# Shaping a Minibinder Against a COQ10 START Domain Protein

The target is a bacterial coenzyme Q-binding protein COQ10 START domain-containing protein, possibly just one domain of it: MALTGEHTVEIAAAIEDVYAIAADLEQAPEWQGSLQSVTILERDAAGRAVHVETISDAKVKTIRSFLRFSYDPHTAMDWSQEKGDVKSLYGRWSFDDLGGGRTRATYRLEVDPGRLLGMLVRGPAEDRVRKALVDDAAEGLRTRAERR

The starting design is a 66-residue minibinder: SRRALDQSILKFLWTVANEIAAEIRAKEAEYARDGSEKVRRQIETLKSDLRELMGHIKNIQEMLAQ

The predicted pose of the binder on its target:
Amino acid sequence: MALTGEHTVEIAAAIEDVYAIAADLEQAPEWQGSLQSVTILERDAAGRAVHVETISDAKVKTIRSFLRFSYDPHTAMDWSQEKGDVKSLYGRWSFDDLGGGRTRATYRLEVDPGRLLGMLVRGPAEDRVRKALVDDAAEGLRTRAERR
Amino acid sequence: SRRALDQSILKFLWTVANEIAAEIRAKEAEYARDGSEKVRRQIETLKSDLRELMGHIKNIQEMLAQ
Repeated sequence: MALTGEHTVEIAAAIEDVYAIAADLEQAPEWQGSLQSVTILERDAAGRAVHVETISDAKVKTIRSFLRFSYDPHTAMDWSQEKGDVKSLYGRWSFDDLGGGRTRATYRLEVDPGRLLGMLVRGPAEDRVRKALVDDAAEGLRTRAERR
Repeated sequence: SRRALDQSILKFLWTVANEIAAEIRAKEAEYARDGSEKVRRQIETLKSDLRELMGHIKNIQEMLAQ
């Protein structure tokens, strides 16, 4: 059983600024409440983080993940787990320029928590986890990007 | 350990159950004020969710007792 979620926000900020906030992984714990810490393990030649350790509060437990990141500025960035506390994890930010200094940002997360945890955290409990990991992340980005 | 993980999950599920119970109380007060059919159906859904969750909690408690 897999947890999947997607949440879209419209942000009163230019796409370049929104993207820069999302890509600044070391600052992300300041606005993404479920994200407790980020440690950059490896950067590419352009200085972008490509291998990252995260600690996340998924409500039901703390999740340690080693993630590999890819970037398509200012359109998207995504990541997948190479190893960690869940069976598999894929995440993605995508961005659309709405013109007029406004951006549509979509956060998507696909997590296979493994059989036992997936069997025990279902229905309304799973909804709380999805809100914390997905919905609140997208809302947090909007809040951070709209603060000038 | 497996036992520590199961107890952590149980604590989380009880937290969610308490939140749903509080939501039901708030919606019942809202219904008492305006009689909204929409609010009444929201209460029914929350109560169904709470029953489902209590079943999961009971199953975990039984597993821990074995």

The target site has two helical stretches, one carrying L116, L117 and L120, the other P124, A125, R128 and V129. The V121 to G123 loop joins them, and another loop supplies K59, V60 and K61. The binder meets this surface with two helices.

All structures and binding outcomes here are computed predictions, not laboratory measurements. Each mutant is built from, and compared with, the best design so far, called the baseline. Mutations are always in the binder.

## The nonpolar face and its borders

Does adding a hydroxyl with F12->Y, in helix 1, change predicted binding?

Result: The mutation is predicted to impair binding, so F12 stays. Its ring rests against target K59, V60 and V129, whereas the mutant cannot be placed reliably. The hydroxyl may be costly to bury among these side chains.

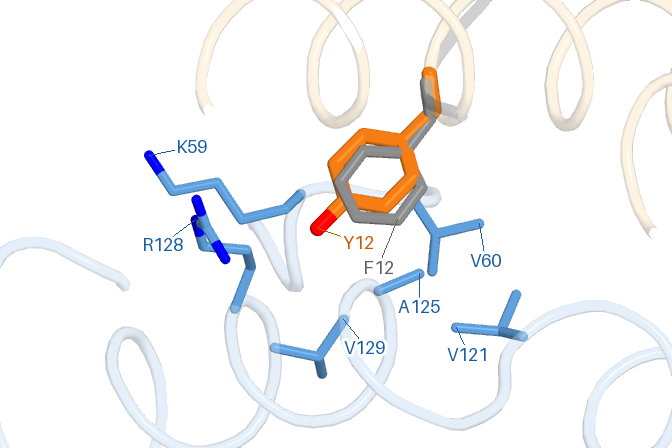
F12->Y overlaid on the baseline pose, with the old side chain gray, the new one orange, and target residues, including K59, V60 and V129, blue. Here and below, any dashes link polar atoms that lie close in one sampled model; the text goes by what most predictions agree on, which may be fewer bonds.

What follows when I60->A shortens a side chain in helix 2?

Result: The modelled interface improves greatly, and this mutant becomes the baseline. I60 presses against target L120, which A60 only grazes. Meanwhile, binder S8 gains a hydrogen bond to the backbone of target V60, and binder I9 gains contact with target V60 and L116. Removing bulk plausibly lets helix 1 settle closer.

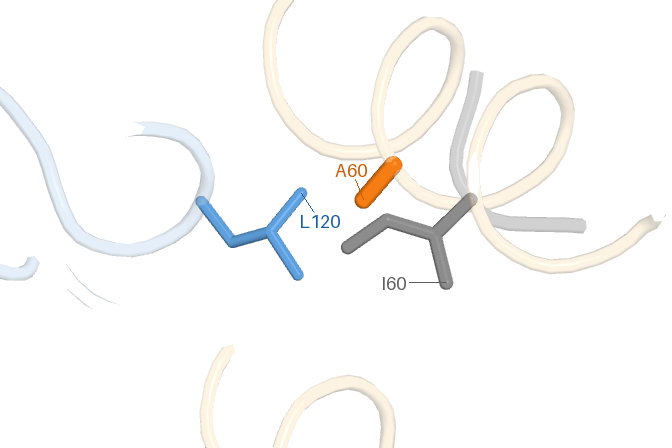
I60->A beside target L120.

How does N59->M, next door in helix 2, fare?

Result: Predicted binding is about the same, and N59 stays. Asparagine has no stable target contact, while methionine reaches target L120, as does binder A60. However, binder E23 loses its salt bridge to target R128, perhaps offsetting the added packing.

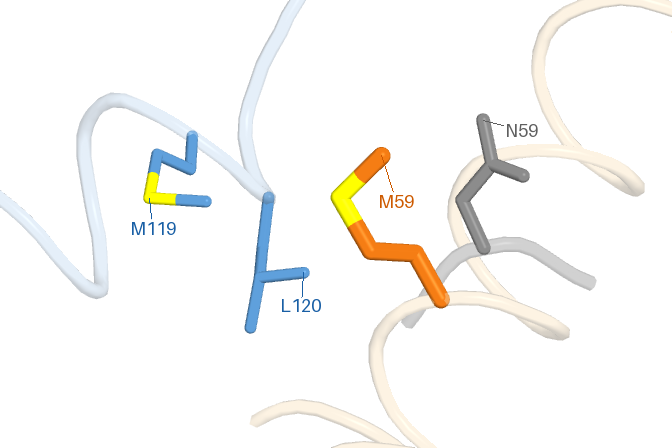
N59->M near target M119 and L120.

What does the large ring of L5->W do in helix 1?

Result: It is expected to reduce affinity and is dropped. L5 lies against target K61. Tryptophan keeps that contact and adds target L117, but binder I9 loses target V60, suggesting that the ring disturbs neighboring packing.

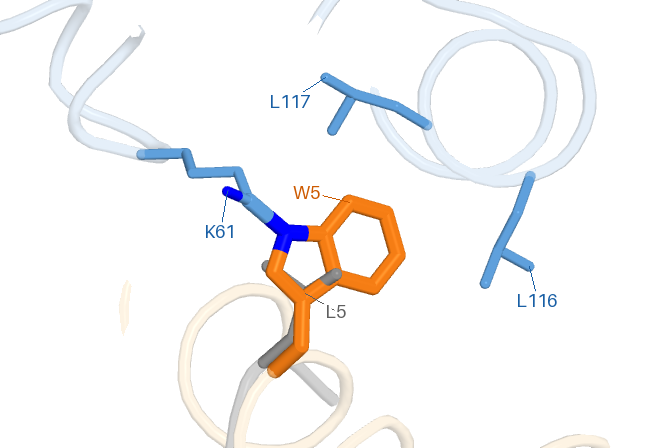
L5->W with target K61, L116 and L117.

How does F12->Y behave with A60 in place?

Result: It underperforms severely in silico, and F12 remains. Phenylalanine now touches target A125 as well as K59, V60 and V129, while the mutant again has no dependable pose. Both backgrounds suggest that this niche disfavors a hydroxyl.

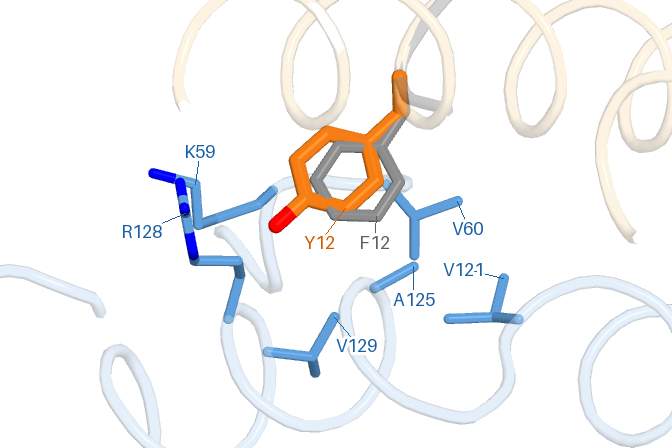
F12->Y overlaid on the baseline pose near target K59, V60, A125 and V129.

## Polar contacts and the packing between them

What happens when E23->K reverses a charge in helix 1?

Result: The mutation is expected to hurt greatly and is discarded. E23 forms a salt bridge with target R128, and the mutant has no convincing binding arrangement. Lysine probably replaces attraction with repulsion.

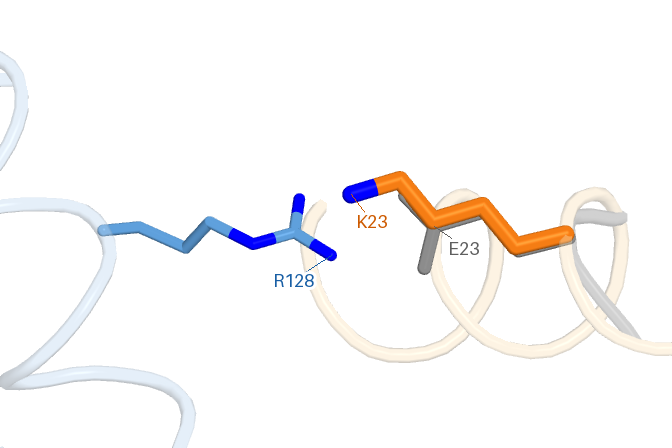
E23->K overlaid on the baseline pose beside target R128.

How does helix 1 respond to S8->Y?

Result: Expected affinity is essentially unchanged, so S8 stays. Its hydrogen bond to the backbone of target V60 gives way to a glancing tyrosine contact, and binder V16 loses target A125. The hydrogen bond appears dispensable.

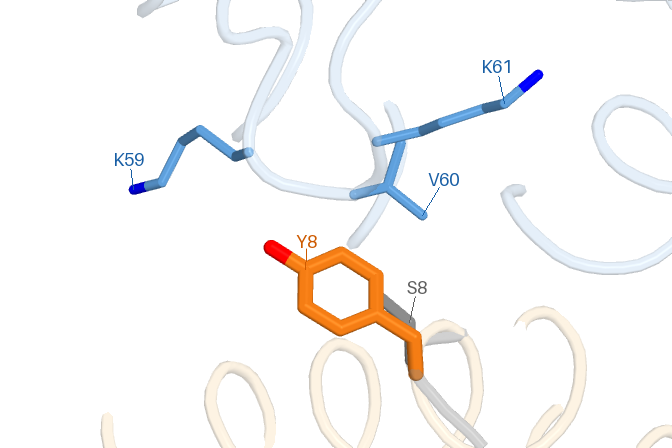
S8->Y alongside target K59, V60 and K61.

What comes of a long, flexible side chain in helix 2, with A60->M?

Result: The modelled interface deteriorates sharply, and A60 is retained. Alanine just brushes target L120, while the methionine mutant cannot be positioned with confidence. With alanine ahead of both isoleucine and methionine, space here seems limited.

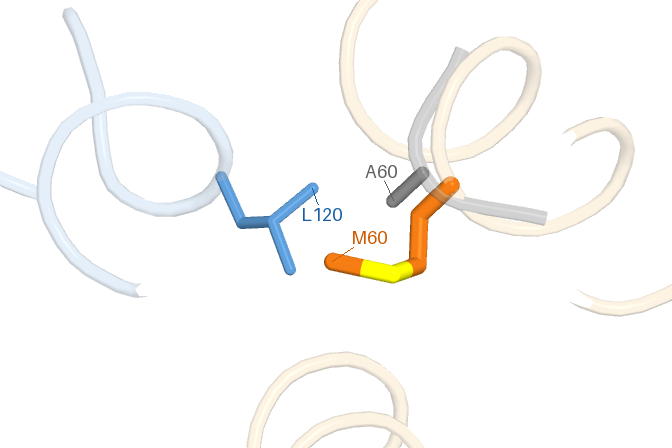
A60->M overlaid on the baseline pose near target L120.

What does I9->Y, an aromatic substitution in helix 1, do?

Result: It is predicted to impair binding greatly, so I9 stays. Isoleucine nestles among target V60, L116, L117 and L120, and no trustworthy pose emerges with tyrosine. A larger, rigid ring with a polar tip probably fits this nonpolar cluster poorly.

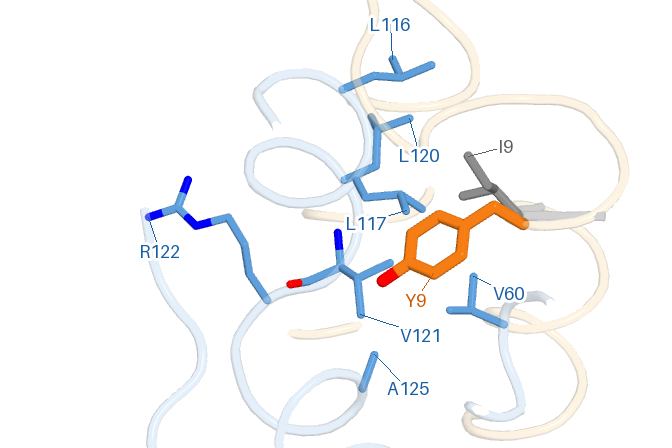
I9->Y overlaid on the baseline pose among target V60, L116, L117 and L120.

How does E23->I, which removes the helix 1 charge instead of reversing it, perform?

Result: It is expected to reduce affinity greatly and is rejected. Isoleucine cannot replace the salt bridge to target R128, and the mutant's placement is uncertain. Repulsion alone therefore cannot explain both substitutions at this position. Glutamate seems to matter, yet N59->M loses the bridge without penalty, so the contacts explain this only partly.

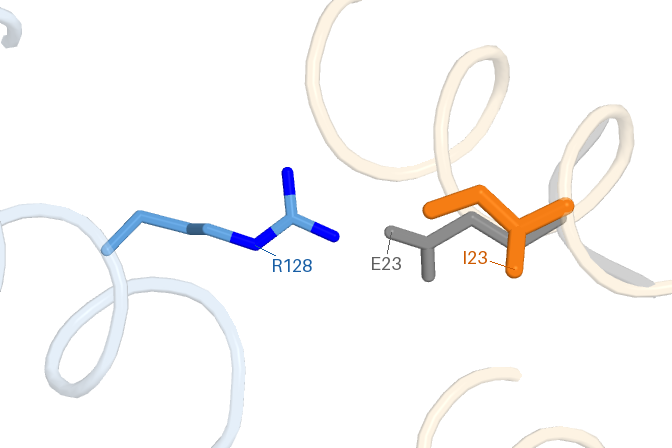
E23->I overlaid on the baseline pose beside target R128.

## Around target R122, P124 and R128

What is the effect of trimming a helix 2 side chain with H56->S?

Result: The mutant performs about equally in silico and is not adopted. H56 leans on target R122, whereas serine hydrogen-bonds to the backbone of target L120, and binder A60 gains packing there. Binder I9, V16 and E23 lose their respective contacts with target L116, A125 and R128, so gains and losses may cancel.

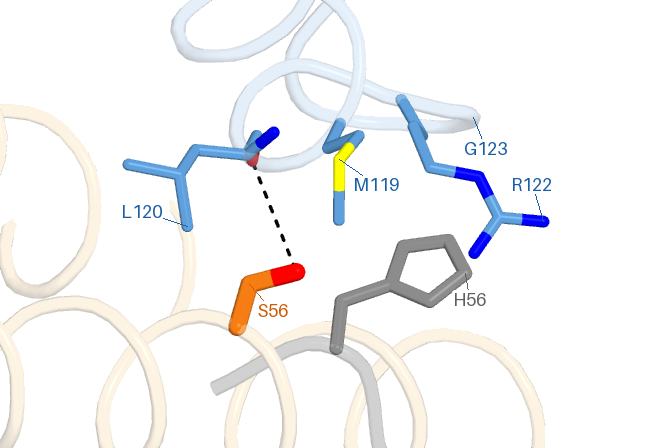
H56->S near target L120 and R122.

What happens when E19->Y exchanges an acid for a ring in helix 1?

Result: The modelled interface deteriorates greatly, and E19 stays. Glutamate makes a salt bridge with target R128, while the mutant yields no reliable pose. Tyrosine can stack against arginine, but apparently cannot substitute for charge pairing here.

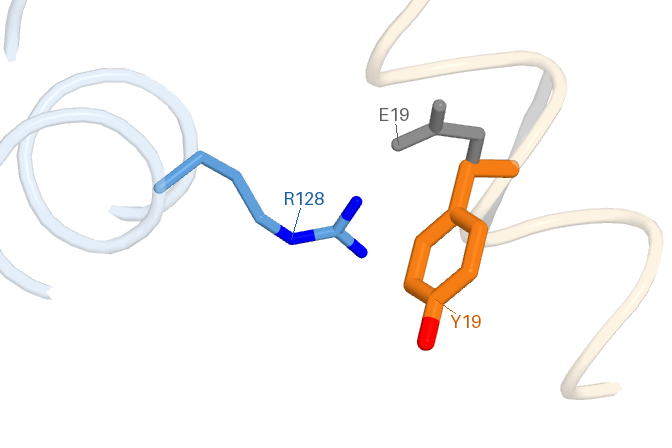
E19->Y overlaid on the baseline pose next to target R128.

How does a different ring in helix 2, H56->Y, compare?

Result: Predicted affinity holds roughly level, and H56 stays. Both rings lie against target R122, although binder I9 loses target V60 in the mutant. Together with the serine result, this suggests a tolerant position.

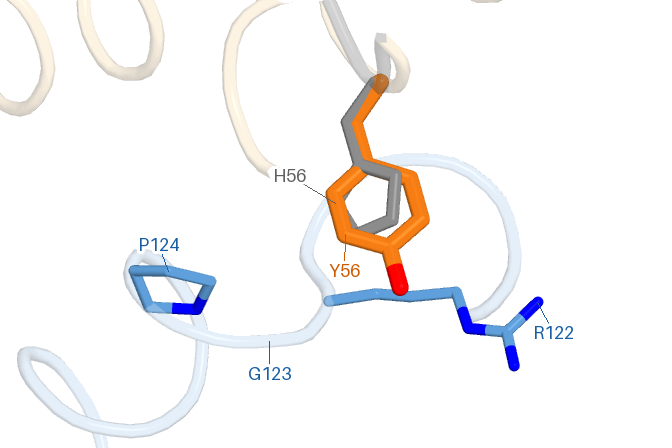
H56->Y with target R122, G123 and P124.

What does another acid in helix 1, from I20->E, do?

Result: It is expected to hurt and is not kept. I20 only skims target P124 and R128, while glutamate contacts the proline and forms a salt bridge with the arginine. Binder V16 and H56 also gain target P124 and L120, respectively. However, binder E23 loses its bridge, and binder I9 and M63 lose target L116 and L120. The new acid may compete for the arginine and shift the packing.

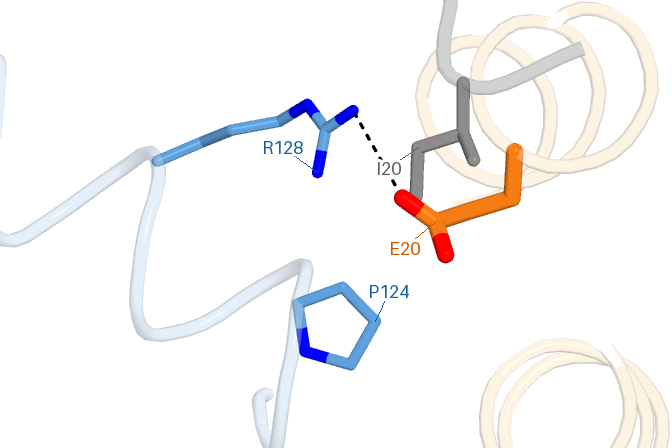
I20->E beside target P124 and R128.

How does replacing a helix 2 acid through E52->Y turn out?

Result: It is predicted to improve binding and joins A60 in the baseline. E52 contacts target P124, while tyrosine covers both G123 and P124. Binder H56 trades target R122 for packing and a backbone hydrogen bond at target L120. Binder L5 gains target L116, though binder I9 loses target V60. A flat ring plausibly suits the glycine and proline surface better than a carboxylate does.

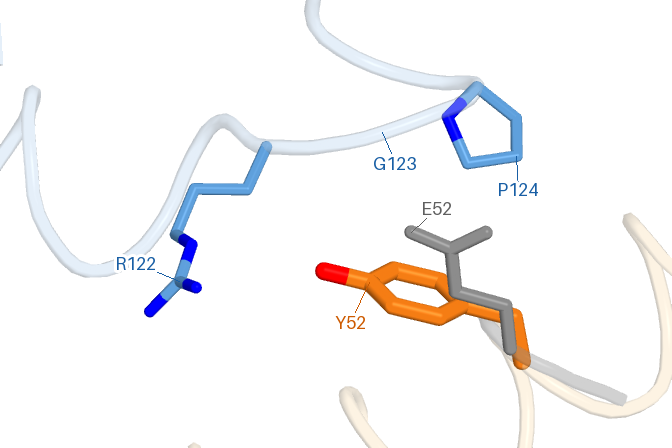
E52->Y near target R122, G123 and P124.

## The edge at target L116

What follows from D6->L, near the start of helix 1?

Result: It is expected to enhance affinity greatly and enters the baseline. Aspartate scarcely reaches target L116, whereas leucine packs against it. Binder I9 gains target V60 and V121, and binder Y52 gains target R122. The hydrogen bonds from binder S8 and H56 disappear, as does the E23 salt bridge, so better nonpolar packing appears to outweigh these polar losses.

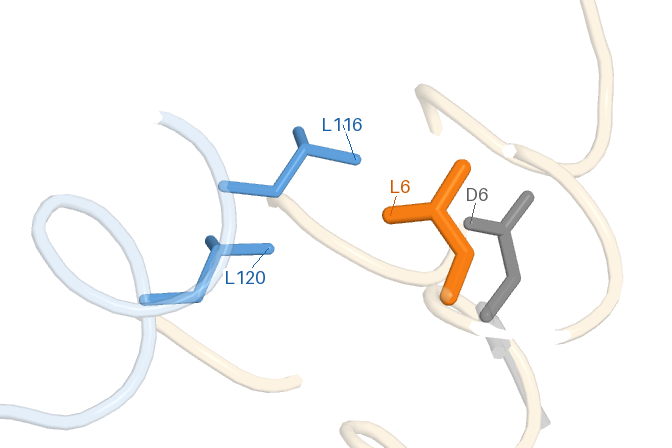
D6->L beside target L116 and L120.

## The whole interface

The best design carries D6->L, E52->Y and I60->A, and far outperforms the start in silico, with a confidently predicted interface.

Its sequence is: SRRALLQSILKFLWTVANEIAAEIRAKEAEYARDGSEKVRRQIETLKSDLRYLMGHIKNAQEMLAQ

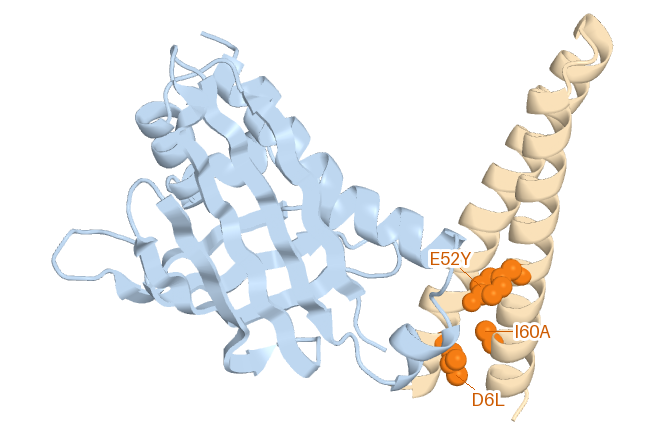
The final complex, with the target pale blue, the binder pale orange, and side chains that differ from the start as orange spheres.

The predictions favor a nonpolar face on binder helix 1: leucine at 6 against target L116, isoleucine at 9 amid target V60 and the leucine cluster, and phenylalanine at 12 against target V60, A125 and V129. They also favor glutamates at 19 and 23 near target R128, although only E19 keeps its salt bridge in the final model. On binder helix 2, they prefer tyrosine at 52 over target G123 and P124, and a small alanine at 60 near target L120. Binder positions 8, 56 and 59 tolerate the substitutions tried.

The predictions disfavor tyrosine at binder positions 9, 12 and 19, tryptophan at 5, an extra acid at 20, loss of the acid at 23, and bulk at 60. An added contact is best judged together with what it changes across the rest of the modelled interface.